Interviewer: The starting design is a 94-residue minibinder against a DUF4625 domain-containing protein from an unclassified Chitinophagaceae bacterium.

Target: MKFFTGIVLLASMLVLQSCEFSCSVGDKGEKNKKAVRDPKSGARILNEIKLESTDLKIEKAYLVFADGEMVPDDNIVDFSQTIKLIIVFESGWKEMEGKVHLGASEKIVVQGGEVLLDEADLFAEKLPNGMSAEDAKVISLSATINAKKEIKPLTAFTVSFRVWDKNSNAAVQGEYKLYAK

Starting binder: MKRLEIDLSLSFEEVVKKIKEFARENGAEGVYVDFHAKEEDKKLVLIAYVGKKPEDDEDLLPGGPSFFLPLNFDEEKFKRIQERNKERLKELLA

In silico complex, binder last:
């Protein structure tokens, strides 16, 4: 029952968003430049990704499938493929001789509370010497959910993440949800 | 690592041509690709890279494009991806 009501509300919100061109309903979408910037991070966000940043300027964040196709806004996905979070940074990482030293954590929790993944620092072993400043402009964090049989459609998976600079206070953290198709 | 920026206002055929020429001019069997919305110009672009990124650590793909496009890629599939991504990127500019 609650889902039925939620679906109706989503449809109404979509209609409101499509009216921005005439400025008759709300202030959205494209206001000519960047329609919506997330107040907490300053970034343009798709897929309802929540971001909070400290000492970073983030350009945008969105979800893609492993083959490069961007994930639709409803985040309903086939878990037979990896989903990647893409975060594009404008500035804020501390360079030391052209290198940036980042950490990245990722946690995946299925509806009902089971923890499927909990990685404290994805970069610690793989990038012990940091990465180039150029490479640090775009960070990609993958979520692979090995579906056990009988995942009920629309089961929610919450992916939470944090990326931080090991040599400064710069950091971004947040979460997004995926729903089983 | 070398980069090429391709304006997505070009026809799909021209985009593919530029990708293939760029890869061949650099002796590569394919390119890494990133679709990008440039706020200053209100342009949608594809950025192609040659010069490898680690593929064995997909959870740790810092920097650069989000996927590899081999020269023998499925053009019909890539066309659909490009059309979908252009639509989605316009939302970032809107």
């Amino acid at each position: 029952m609650k889902f039925f009501t939620g679906i109706v509300l989503l449809a109404s919100m979509l209609v409101l968003q499509s009216c921005e061109f005439s400025c008759s309903v709300g202030d959205k979408g494209e206001k000519n430049k960047k329609a919506v910037r997330d107040p907490k991070s300053g970034a343009r966000i798709l897929n309802e990704i929540k971001l909070e940043s400290t000492d970073l300027k983030i350009e945008k964040a969105y979800l893609v499938f492993a083959d490069g196709e961007m994930v639709p806004d409803d985040n309903i996905v086939d878990f037979s493929q990896t989903i990647k979070l893409i975060i594009v940074f404008e500035s804020g990482w501390k360079e030391m001789e052209g290198k940036v030293h980042l950490g990245a954590s990722e946690k995946i929790v299925v509806q009902g509370g089971e923890v499927l993944l909990d990685e404290a620092d994805l970069f610690a072993e793989k990038l012990p010497n940091g990465m180039s400043a150029e490479d640090a402009k775009v960070i990609s964090l993958s979520a692979t959910i090995n579906a056990k049989k009988e995942i009920k459609p629309l089961t929610a998976f919450t992916v939470s993440f944090r990326v931080w600079d090991k040599n400064s206070n710069a950091a971004v953290q947040g979460e997004y949800k995926l729903y089983a198709k | 690592m070398k980069r090429l920026e391709i304006d997505l206002s070009l026809s799909f055929e021209e985009v593919v041509k530029k990708i293939k020429e760029f890869a061949r001019e650099n002796g590569a069997e394919g390119v890494y690709v990133d679709f990008h919305a440039k706020e200053e110009d209100k342009k949608l672009v594809l950025i192609a890279y040659v010069g490898k990124k680690p593929e064995d650590d997909e959870d740790l793909l810092p920097g650069g494009p989000s996927f590899f496009l081999p020269l023998n890629f499925d053009e019909e599939k890539f066309k659909r991806i490009q059309e979908r991504n252009k639509e989605r990127l316009k939302e970032l500019l809107a």

How does it sit?

Designer: Every structure and outcome here is a prediction, with no measured affinity behind it. The binder's second helix lies along the target loop from Asp67 to Asp73 and reaches the target's Arg44, Leu46 and Lys60. A binder loop carrying Leu60 and Pro62 meets a hydrophobic patch around the target's Phe123, Leu127 and Met131. This design is our first baseline.

Interviewer: Tell me what R88H does to predicted affinity for the target.

Designer: Lowers it sharply. Arg88, on the binder's second helix, rests against the target's Met70 and Pro72, hydrogen-bonds to the Val71 backbone and forms a salt bridge with Asp73. With histidine, no reliable pose emerges. It probably lacks the reach and charge for that job.

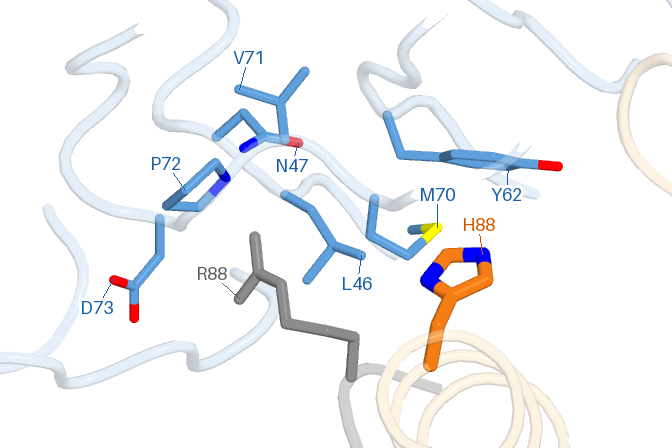
R88H near the target's Met70, Val71, Pro72 and Asp73, with the old side chain gray, the new one orange and target residues blue. In every panel, a dashed line is a polar contact in that particular model; the text follows the consensus of the predictions, so the two can differ.

Interviewer: Does the R88Y+E91D variant show enhanced predicted affinity over the baseline?

Designer: No, greatly diminished, and the binding mode becomes uncertain. Tyrosine cannot replace Arg88's salt bridge, while shortening the binder's Glu91 keeps a negative charge that originally sits near the target's Asp73. Losing arginine is the likely cause, given R88H, but the pair doesn't isolate it.

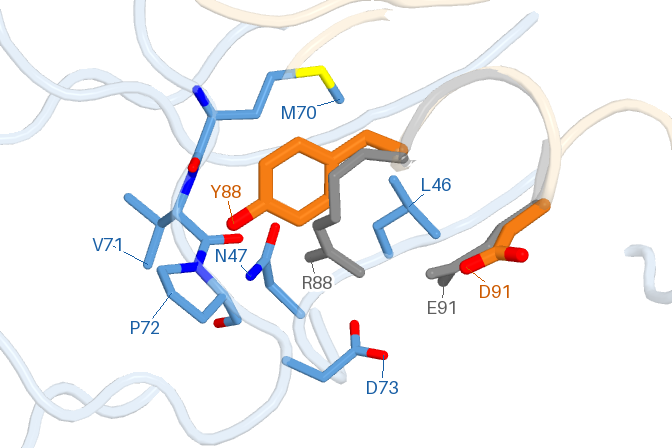
R88Y+E91D laid onto the baseline pose, beside the target's Met70, Pro72 and Asp73.

Interviewer: Does L92E weaken or strengthen the modelled association?

Designer: Weakens it severely. Leu92, near the end of the same helix, nestles against the target's Arg44, Leu46 and Lys60, and its backbone hydrogen-bonds to Arg44. Glutamate might seem suited to those basic residues, yet it yields no convincing pose. I infer that their hydrocarbon stems and Leu46 want a nonpolar partner.

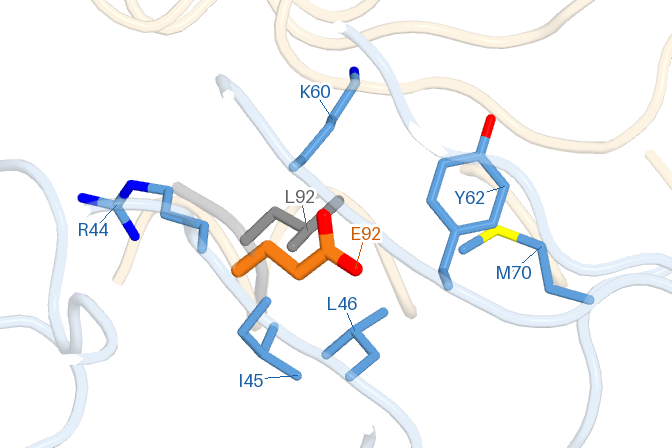
L92E laid onto the baseline pose, among the target's Arg44, Leu46 and Lys60.

Interviewer: Is L92F expected to bind worse?

Designer: No, better. Phenylalanine keeps the packing with the target's Arg44, Leu46 and Lys60 and adds Ala35 and Tyr62. The ring seems to fill the site more fully, although this position's backbone hydrogen bond goes, as does the contact between binder Arg88 and target Pro72. This becomes the baseline.

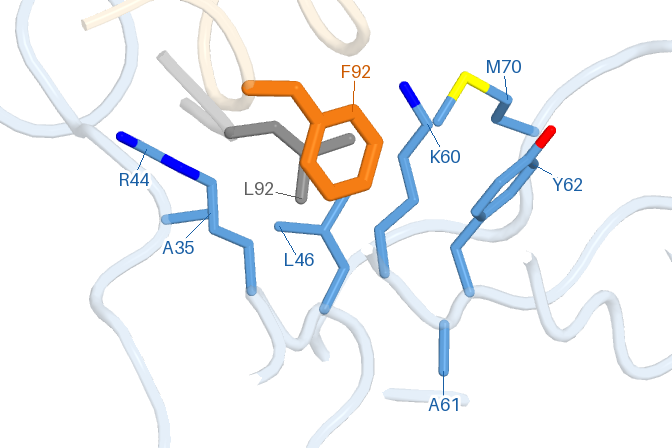
L92F among the target's Ala35, Arg44, Leu46, Lys60 and Tyr62.

Interviewer: What does G64R do to predicted affinity?

Designer: Raises it. This binder loop position only grazes the target's Val138, whether it holds glycine or arginine, so the contacts don't explain the gain. G64R joins L92F in the baseline.

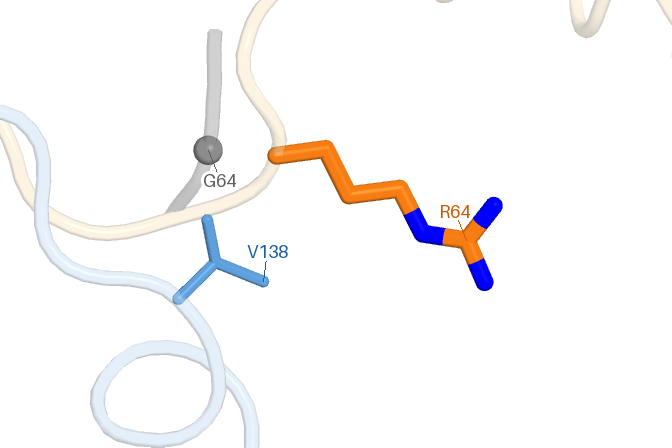
G64R near the target's Val138.

Interviewer: Does P65A show enhanced computed affinity?

Designer: No, comparable. The binder's Pro65, in that same loop, leans on the target's Ile86 and Val138, and alanine retains only Ile86. A backbone hydrogen bond from binder Ala94 to target Arg44 also disappears. Proline looks dispensable, but the baseline stays as it is.

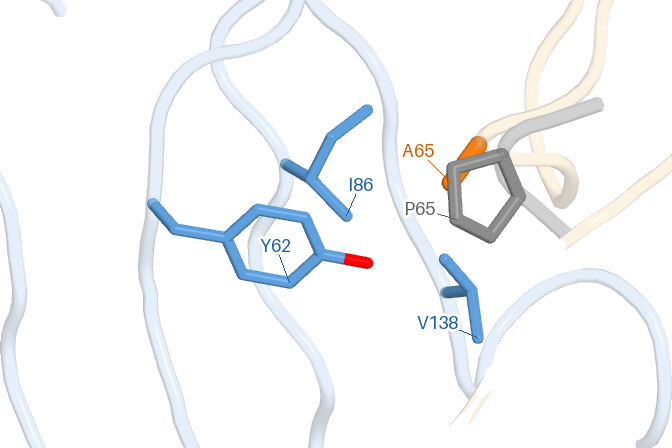
P65A beside the target's Tyr62, Ile86 and Val138.

Interviewer: Does G63K+P65I weaken or strengthen the predicted association?

Designer: Weakens it. The binder's Gly63 just brushes the target's Asp135 and Val138, whereas lysine makes a salt bridge with Asp135. Isoleucine at 65 keeps Val138 but loses Ile86, and the pose shifts. The loop may accommodate the extra bulk poorly, though I can't assign that to either edit.

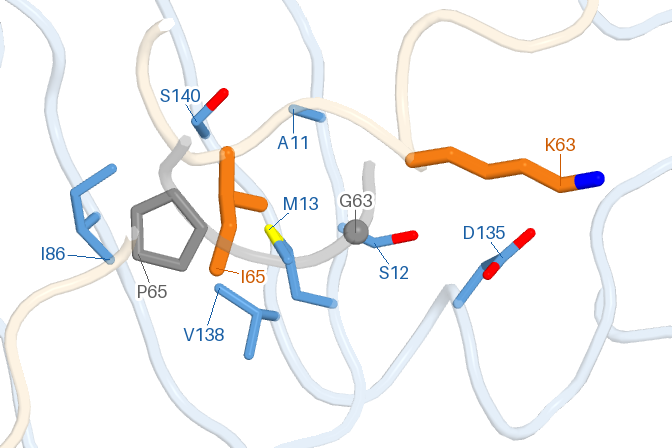
G63K+P65I near the target's Ile86, Asp135 and Val138.

Interviewer: Is F67Y predicted to bind worse?

Designer: Yes, worse. Phe67, on the binder's fourth strand, lies against the target's Asp67 and Gly68, and so does tyrosine. The added hydroxyl may be awkward to accommodate, but the contacts show no cause.

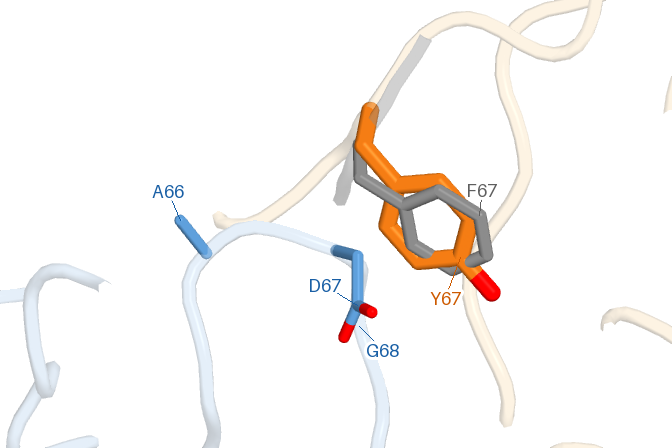
F67Y beside the target's Ala66, Asp67 and Gly68.

Interviewer: Tell me what the reversion F92L does to modelled affinity.

Designer: Lowers it. Leucine still reaches the target's Arg44, Leu46, Lys60 and Tyr62, but misses Ala35. Binder Glu91 also loses target Lys34, while binder Glu39 gains a salt bridge to target Arg37. The result again suggests that the larger ring fits better, and Phe92 stays.

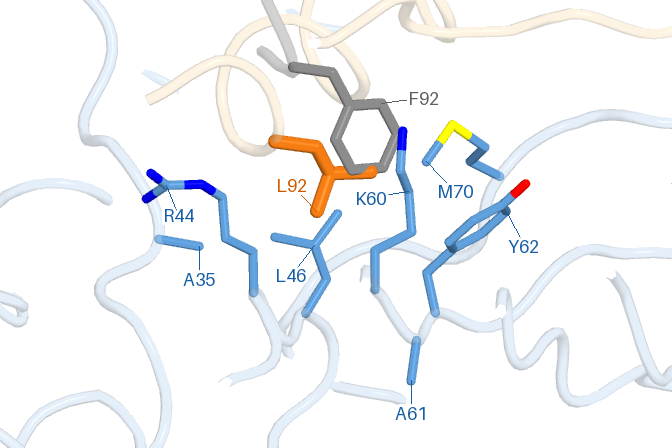
F92L among the target's Ala35, Arg44, Leu46, Lys60 and Tyr62.

Interviewer: Does L60M+K77A show enhanced predicted affinity?

Designer: No, diminished. In the baseline, the binder's loop residue Leu60 touches the target's Leu122, and Lys77, on the binder's second helix, forms a salt bridge with the target's Asp67. Neither replacement keeps a lasting contact. The lost packing, the lost charge pair or both could be responsible.

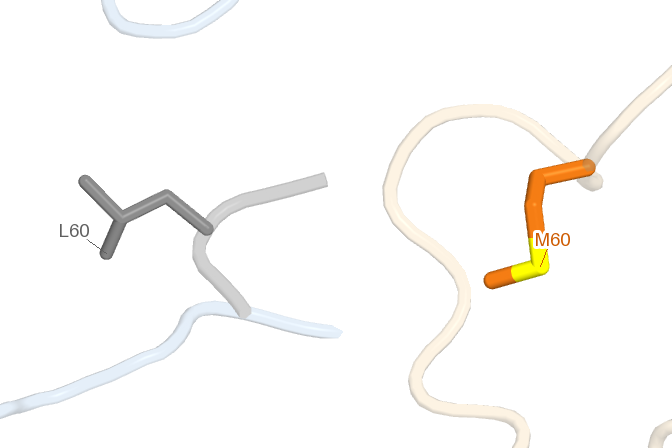
L60M, with the old binder laid onto the new pose and no target residue close enough to draw.

Interviewer: Does F67M weaken or strengthen the computed association?

Designer: Weakens it. Methionine loses the ring's contact with the target's Gly68 and only skims Asp67. Binder Ala94's backbone hydrogen bond to target Arg44 goes too. Taken with tyrosine, this suggests that a flat, wholly nonpolar ring suits that stretch of target loop.

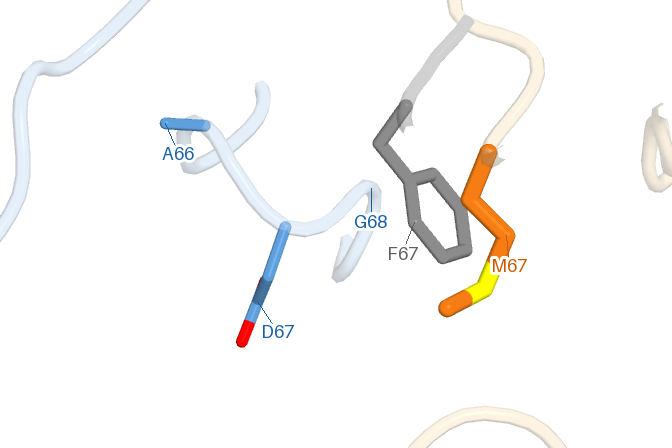
F67M beside the target's Ala66, Asp67 and Gly68.

Interviewer: Is F35M expected to bind worse?

Designer: No, about equally. Phe35, on the binder's second strand, has only marginal contact with the target's Tyr62 and Gly68. Methionine gives that up, apparently at little cost, and the baseline is unchanged.

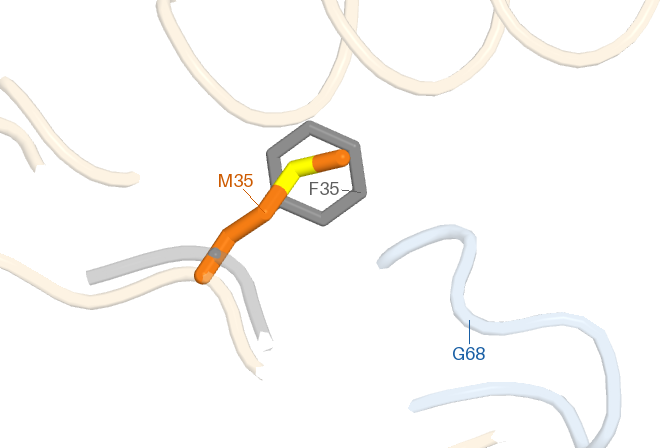
F35M near the target's Gly68.

Interviewer: What does L61V do to predicted affinity?

Designer: Leaves it about unchanged. The binder's loop residue Leu61 glances off the target's Ser140, and the shorter valine makes no persistent contact. Elsewhere, binder Arg88 regains target Pro72, while binder Pro65 loses target Ile86. Position 61 seems peripheral, and we keep leucine.

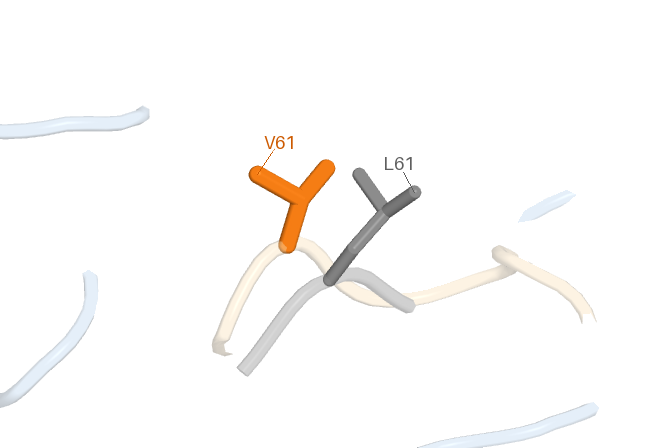
L61V, with no target residue close enough to draw.

Interviewer: Does H36D+P65A show enhanced modelled affinity over the baseline?

Designer: Yes, enhanced. His36, on the binder's second strand, only lightly meets the target's Glu59 and Lys60 in the baseline. Aspartate forms a salt bridge with Lys60, despite sitting near the similarly charged Glu59. Ala65 gives up proline's contacts with the target's Ile86 and Val138. Since P65A alone makes little difference on this baseline, H36D probably supplies the gain, though the edits could cooperate. Both are carried forward.

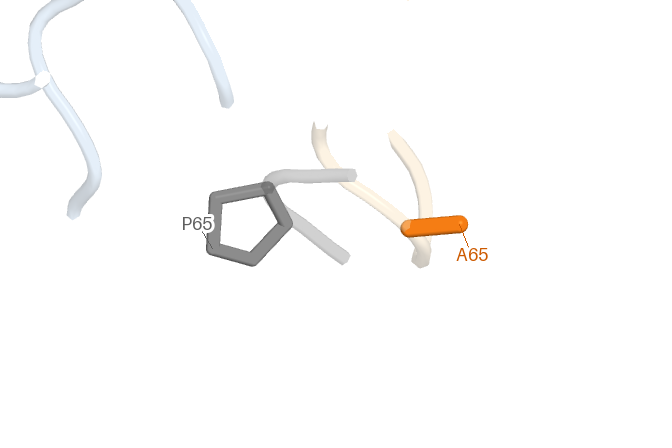
P65A, with the old binder laid onto the new pose and no target residue close enough to draw.

Interviewer: Does D59E weaken or strengthen the predicted association?

Designer: Does neither to any real extent. The binder's loop residue Asp59 is at the fringe, just reaching the target's Ser142. Glutamate keeps the charge and finds no regular partner, so little seems to be at stake. Aspartate stays.

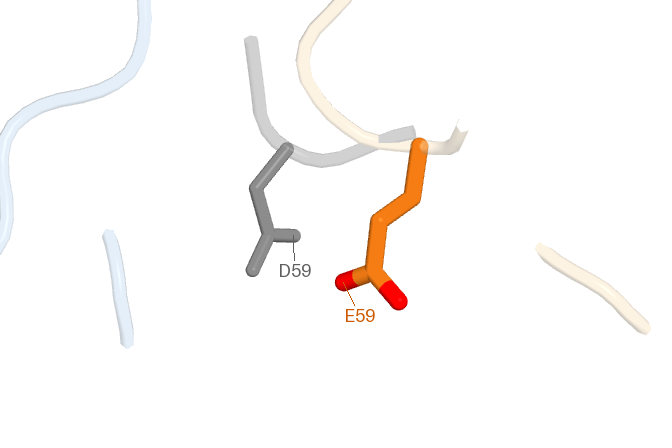
D59E, with the old binder laid onto the new pose and no target residue close enough to draw.

Interviewer: Is F92R expected to bind worse?

Designer: Yes, far worse, with no dependable pose. It removes the ring that sits among the target's Ala35, Arg44, Leu46, Lys60 and Tyr62, and would put a positive charge beside basic residues. Glutamate also fares badly here, so losing nonpolar packing is the likelier common cause.

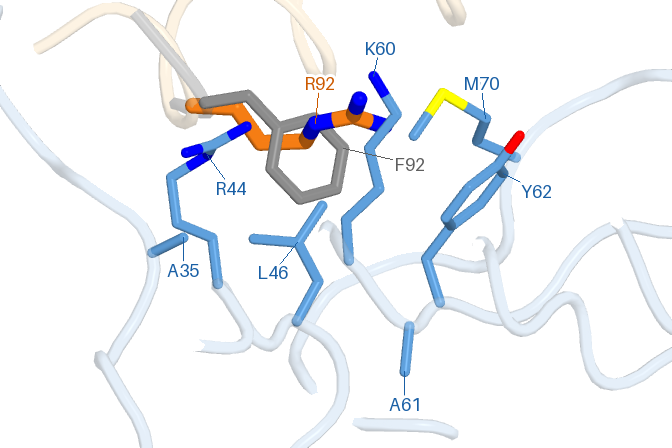
F92R laid onto the baseline pose, among the target's Ala35, Arg44, Leu46, Lys60 and Tyr62.

Interviewer: Which design comes out best overall?

Designer: The one carrying H36D+G64R+P65A+L92F. It is predicted to bind far better than the start, with a confidently modelled interface.

Final binder: MKRLEIDLSLSFEEVVKKIKEFARENGAEGVYVDFDAKEEDKKLVLIAYVGKKPEDDEDLLPGRASFFLPLNFDEEKFKRIQERNKERLKEFLA

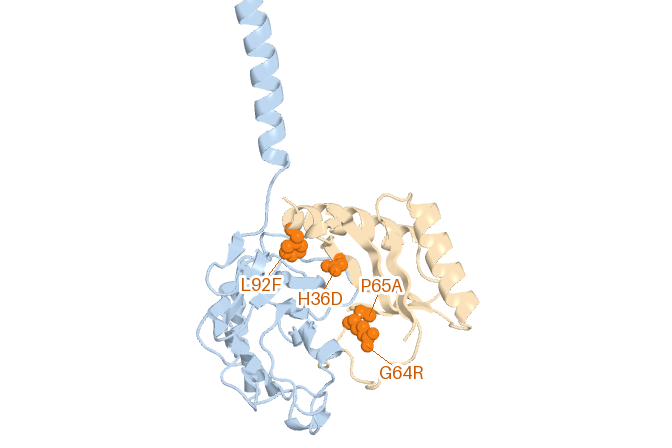
The whole final complex, with the target pale blue, the binder pale orange and the side chains that differ from the start as orange spheres.

Interviewer: So what does this target want from a binder?

Designer: The predictions favor a helix anchored by phenylalanine at binder position 92, among the target's Arg44, Leu46, Lys60 and Tyr62, and by arginine at 88, reaching the target's Val71 backbone and Asp73. Between them and the helix's start, binder Asn85 hydrogen-bonds to the target loop and Arg84 pairs with target Glu69, though neither is varied here.

They also favor binder Phe67 against target Asp67 and Gly68, probably an aspartate at 36 facing target Lys60, and arginine at 64 for reasons that remain unclear. Binder Leu60 and Lys77 are best kept, since replacing them together is unfavorable. Binder positions 35, 59, 61 and 65 tolerate the modest single edits tried.

The predictions argue against either charge at 92, losing the arginine at 88, tyrosine or methionine at 67, and enlarging 63 and 65 together, even when that adds a salt bridge.